# Fitting a helical minibinder to the locust cuticle protein SgAbd-4

The target is endocuticle structural glycoprotein SgAbd-4 from *Schistocerca gregaria*: QAPPDKVIPIISQNEVRNPDGSYQWNYETGNGIKADETGTLKKGSKPDEGDFIVAQGSFSYTGPDGTAYSVQYQADDENGFVPQGAHFPTPPPIPPAIQRALDYLATLPSTPEPRP

The starting design is a 92-residue minibinder: GPERAREARRAFVDAMEEAARRVPGLRGGARELIRIYRLARSARLRLNLMRFAAWLIQFLEASPSEAHQRIAVEFMRGATGFYRRQLERELQ

Computed backbone of the complex, before any changes:
């Protein structure tokens, strides 16, 4: 209950998985978080691309002082996991080491490396 | 080349470890994303992971509040699920 890594109880949860790989789930926690996500199968746009999941989700959190937070995200293979929220603070600059890594990775071919 | 790839991996690992030090609830997700980064076969997956790392560090730095830390934990949970599935497709 008071370990170094707090464990927050799940009050309820549901999950549905379909044969085509699509899914939906939701849960609620004891600390006031409600979350949901839907995954939809999307066909690759090029002949040699496989199918992938496009995920959309949201969650809300009501803090101890009654302040409510509502956030969303979308995720796909092209853009990655992209959080959004009306209450997000103005971000500081990206740390230099991370910026250098981003710049480097952006110069590389996007397709997976072939393996022998 | 190989030095730039090693430097990028170090930056990602450092970011995940820093996030986990700041918010213990991120520890499991941080370890999972590090594993995914190391096993990734494409620059696209690594770039997207690095973008998430950048967002996470910026978010935690901008807001030390407990509410924002809990938001970060939930985003980490979503991200780990998504990136695990992307990795599985790359390894098939």

The site has three parts: a sheet rich in aromatic residues, a proline-rich linker, and a short helix that runs into a tail. Binder helix 4 lies on the sheet, helix 3 follows the linker and target helix, and helix 1 meets that helix around target Tyr104. All structures here are computed, and the effects on binding are predictions rather than measurements. Each mutant is made from, and compared with, the incumbent, the best design so far.

## The sheet and the target helix

We begin with I57V+F75W. Binder Ile57 rests on target Pro95 and Ile98, while binder Phe75 sits among target Phe59, Val71, Tyr73, Phe81, Pro83 and Phe88. The mutant is a poorer predicted binder. Both new residues keep the same partners, so those contacts offer no explanation. The larger indole may crowd the sheet, but the valine could also be responsible.

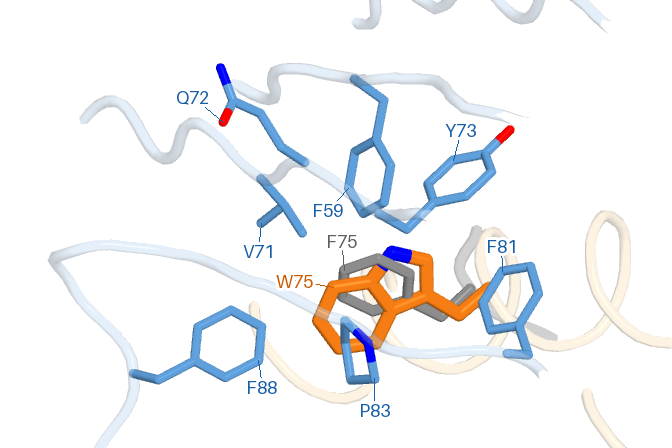
F75W among target Phe59, Tyr73, Phe81 and Phe88, with the old side chain gray, the new one orange and target residues blue. The close-ups each come from a single predicted structure, whose polar contacts are dashed; the description keeps to bonds found in a majority of the models.

In R4E+I57L, binder Ile57 changes along with Arg4, which hydrogen-bonds to the backbone of target Arg100 and leans on Tyr104. This pair ranks lower. Glu4 keeps only the tyrosine contact, Leu57 hardly reaches its partners, and binder Glu7 loses its salt bridge to target Arg100. A looser hold on the target helix is plausible, though neither change is isolated.

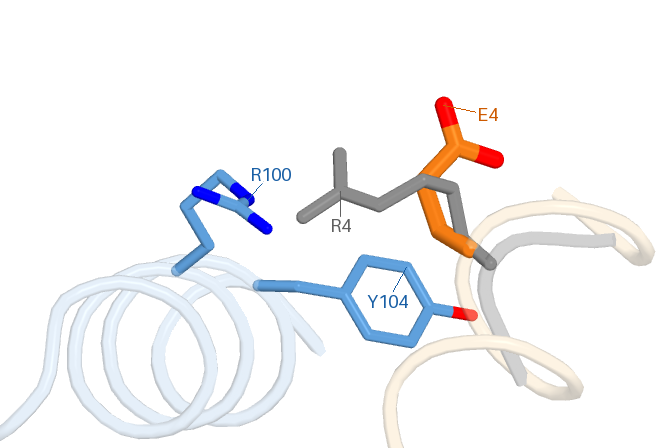
R4E beside target Arg100 and Tyr104.

G1Y+P24R replaces binder Gly1, which grazes target Tyr104, and Pro24, which has no lasting target contact. The ranking is essentially unchanged, so the incumbent stays. Tyr1 now lies against Tyr104, but a contact at a probably mobile chain end may be worth little.

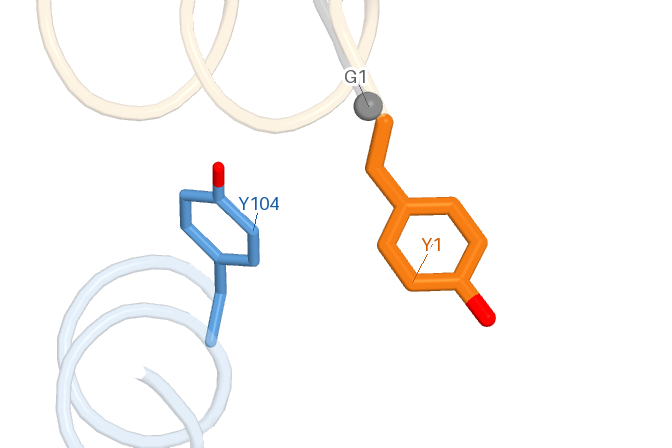
G1Y next to target Tyr104.

R4V changes only the binder arginine that meets target Arg100 and Tyr104. It is predicted to be tolerated. Valine keeps the ring contact and gives up the hydrogen bond, suggesting that losing this bond alone does not explain R4E+I57L.

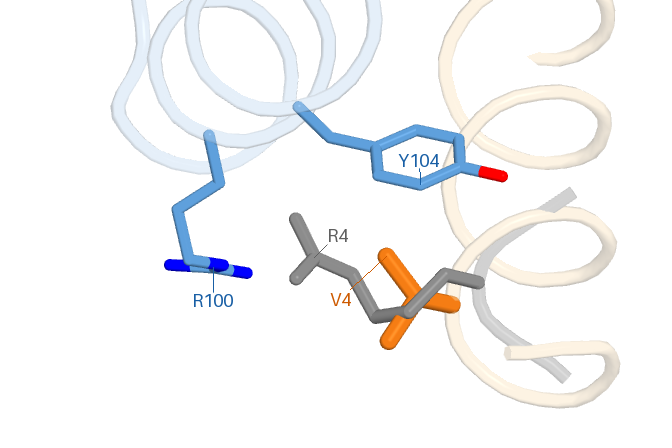
R4V with target Arg100 and Tyr104.

Binder Leu47 touches Leu102, Leu105 and Ala106 on the target helix. With L47Y, the design ranks level with the incumbent. Tyrosine covers the same residues, so this patch seems to accommodate a ring without rewarding it.

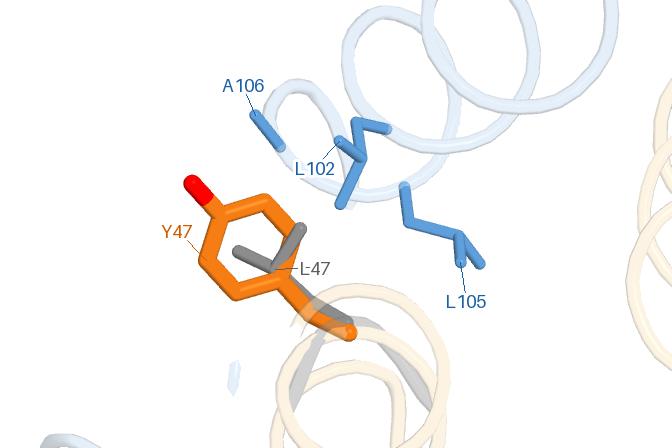
L47Y against target Leu102, Leu105 and Ala106.

## The tail and the margins of the site

R41I+R51L+F52V alters a binder loop and helix 3. Arg41 makes a backbone hydrogen bond with target Glu113 and touches Arg115; binder Arg51 brushes target Glu78, Asn79 and Leu102; binder Phe52 rests on target Phe81. The mutant is predicted to bind more weakly. Ile41 shifts to target Pro112 and Leu51 settles on Leu102, but Val52 scarcely reaches Phe81. Lost aromatic packing is one possible cause, inseparable here from the other changes.

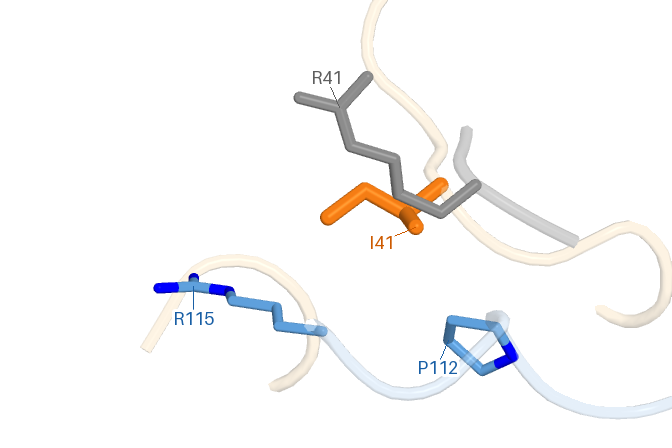
R41I near target Pro112 and Arg115.

P24N exchanges the helix 2 proline, which has no steady partner on the target. Predicted binding stays about the same. Asparagine finds no partner either, consistent with a position outside the working interface.

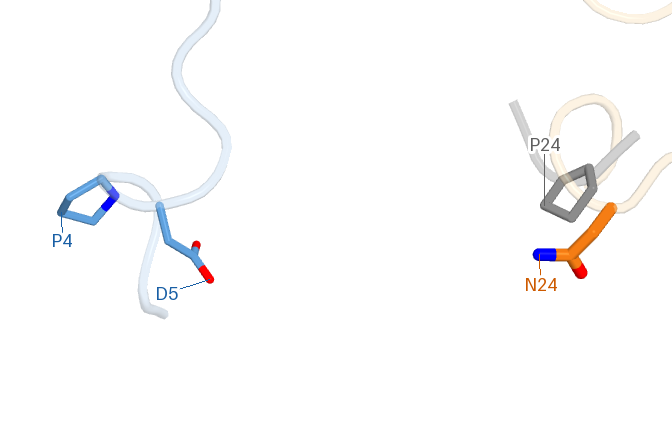
P24N with target Pro4 and Asp5.

## The sheet and the linker

In L39G+E74Q+Y83F, binder Leu39 has no stable target contact. Binder Glu74 hydrogen-bonds to target Tyr27 and touches Ile33 and Phe59, while binder Tyr83 lies on target Gly80 and Phe81, bonding to the latter's backbone. The combination is predicted to be tolerated. Gln74 retains only target Phe59, and Phe83 only Phe81. The lost hydrogen bonds may be dispensable, or offset by new ones elsewhere.

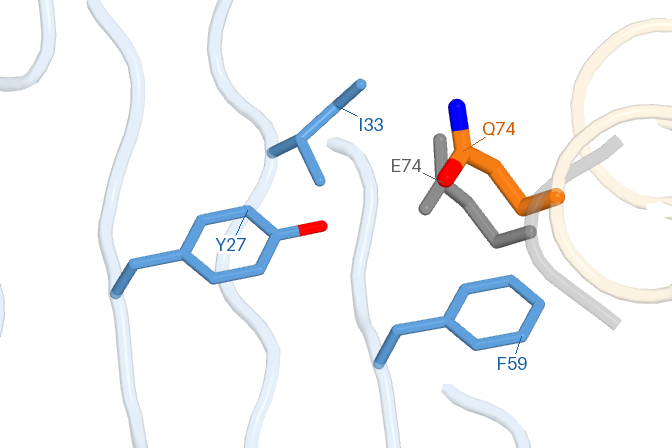
E74Q beside target Tyr27, Ile33 and Phe59.

F75T puts a small, branched residue in place of the binder ring lodged in the target's aromatic cluster. This mutant is a better predicted binder and becomes the incumbent. Thr75 touches just target Phe81 and Pro83, so added contacts cannot explain the gain. The phenyl ring may have been too bulky for helix 4 to sit comfortably, which would also fit the tryptophan mutant.

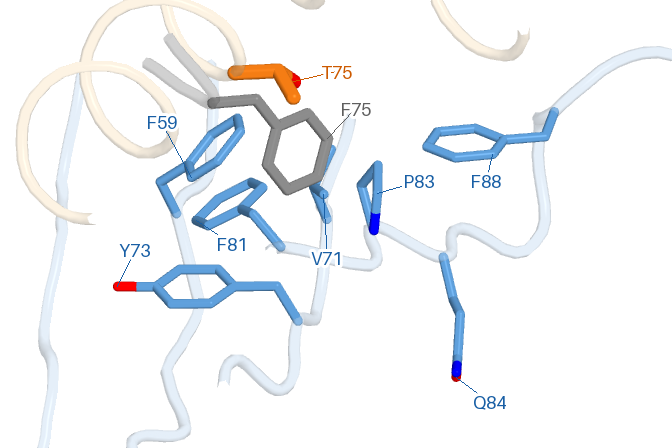
F75T among target Phe59, Tyr73, Phe81, Pro83 and Phe88.

On that background comes F59Y+G78L. The binder's own Phe59 contacts target Phe88 and Pro89, and its Gly78 only skims target Phe81. The pair is predicted to bind more tightly, and both changes are carried forward. Tyr59 keeps the old partners and adds packing and a hydrogen bond with target His87. Leu78 reaches target Trp25, Phe59, Tyr73 and Phe81, plausibly filling hydrophobic space that glycine left empty while steadying the helix. Either change could supply the gain.

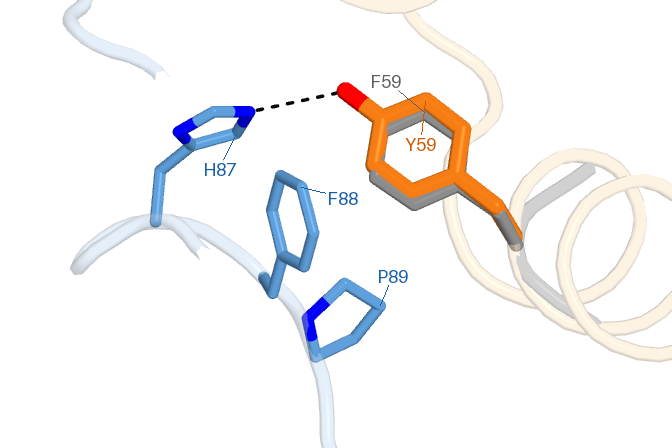
F59Y with target His87, Phe88 and Pro89.

## From the tail back across the linker

G1L+R41N+A54L involves binder Gly1, glancing off target Tyr104; binder Arg41, now only loosely touching the target's tail; and binder Ala54, against target Ile94. The mutant ranks alongside the incumbent and is set aside. Leu1 remains marginal, Asn41 bonds to the backbone of target Glu113, and Leu54 adds target Ile98. Losses elsewhere, including binder Ile57 on target Pro95, may cancel these additions.

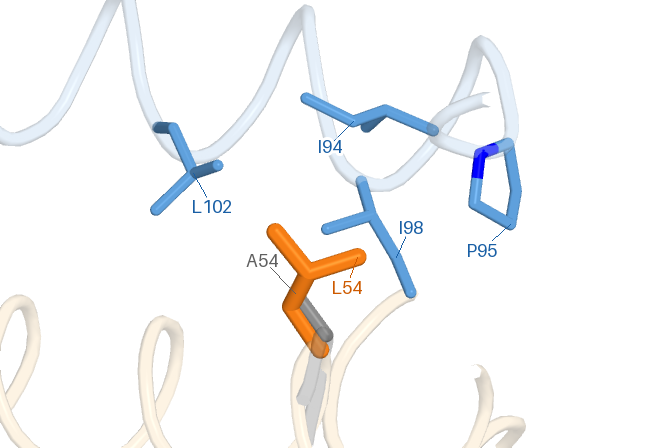
A54L near target Ile94, Pro95, Ile98 and Leu102.

Next is I57S+R70T+E74Q. Binder Ile57 touches target Pro95, binder Arg70 lies on target Tyr61, and binder Glu74 still engages target Tyr27, Ile33 and Phe59. The mutant ranks slightly higher and takes over as incumbent. All three replacements preserve those contacts, this time including the hydrogen bond to Tyr27, and binder Arg89 gains a bond to the backbone of target Asp51. The small benefit cannot be assigned to any one change.

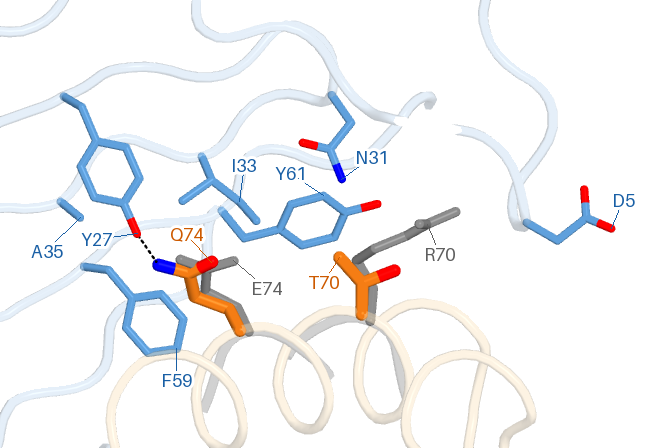
E74Q and R70T facing target Tyr27, Ile33, Phe59 and Tyr61.

Y59F+E88D removes the binder hydroxyl beside target His87 and shortens binder Glu88, which makes no persistent target contact. Predicted binding holds steady, and the incumbent is retained. Binder Phe59 loses His87 but keeps target Phe88 and Pro89. The hydroxyl therefore looks optional, pointing to Leu78 as the likelier source of the F59Y+G78L gain.

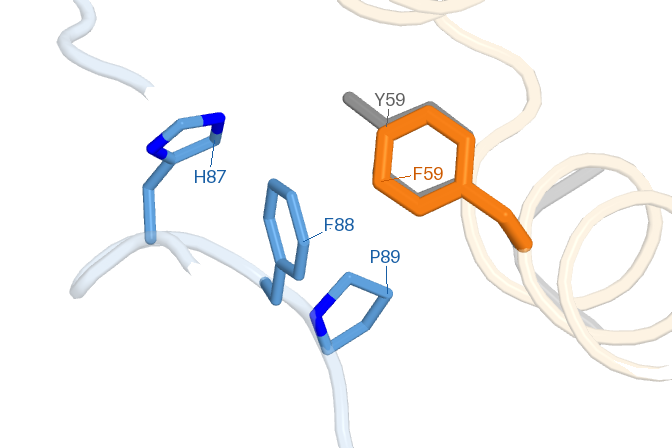
Y59F beside target His87, Phe88 and Pro89.

## The target helix at Tyr104

A5F enlarges a binder alanine that sits against target Tyr104. The change is predicted to be neutral and is not kept. Phe5 has the same partner, again suggesting that extra bulk around this tyrosine adds little.

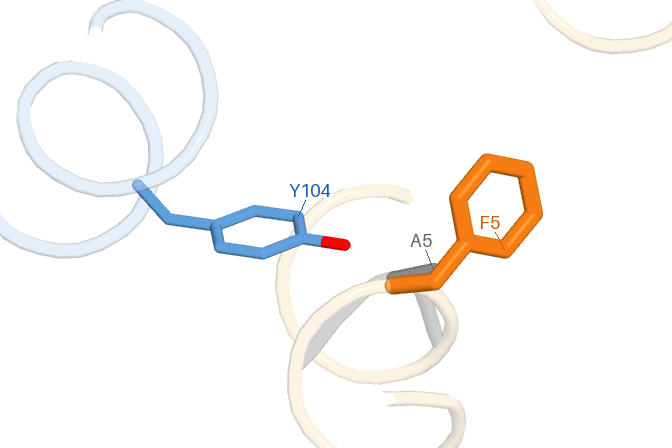
A5F against target Tyr104.

## The interface as a whole

The best design carries I57S+F59Y+R70T+E74Q+F75T+G78L and is expected to be a far stronger binder than the start.

Its sequence is: GPERAREARRAFVDAMEEAARRVPGLRGGARELIRIYRLARSARLRLNLMRFAAWLSQYLEASPSEAHQTIAVQTMRLATGFYRRQLERELQ

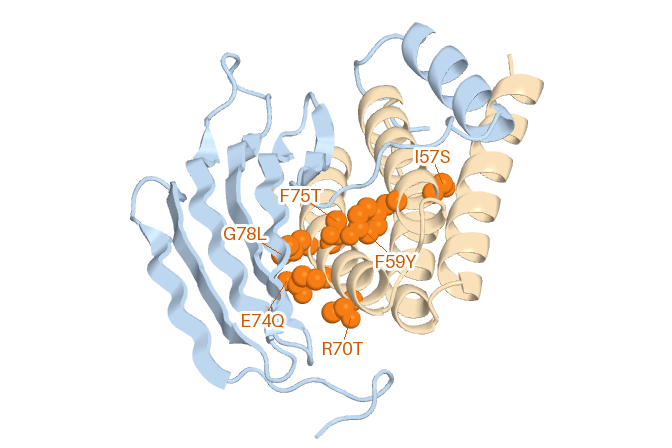
The final complex, with the target pale blue, the binder pale orange and side chains that differ from the start as orange spheres.

The predictions favor well-placed bulk over the target's aromatic sheet. The clearest preference is for a small residue, threonine, at binder position 75, and leucine at 78 probably complements it. Around them, binder Phe52, Phe82 and an aromatic residue at 83 enclose target Phe81. Binder Trp55, Gln58 and either phenylalanine or tyrosine at 59 follow the linker, while Met50 and leucine or tyrosine at 47 cover the target helix. Positions 50, 55, 58 and 82 are never varied, so their roles rest on modelled contacts alone. Uncharged polar residues are acceptable at binder positions 57, 70 and 74.

The predictions argue against a large ring at binder position 75 and, less certainly because the changes come in groups, against shrinking Phe52 or combining Glu4 with Leu57. Larger side chains at binder positions 1 and 5, around target Tyr104, bring no predicted advantage.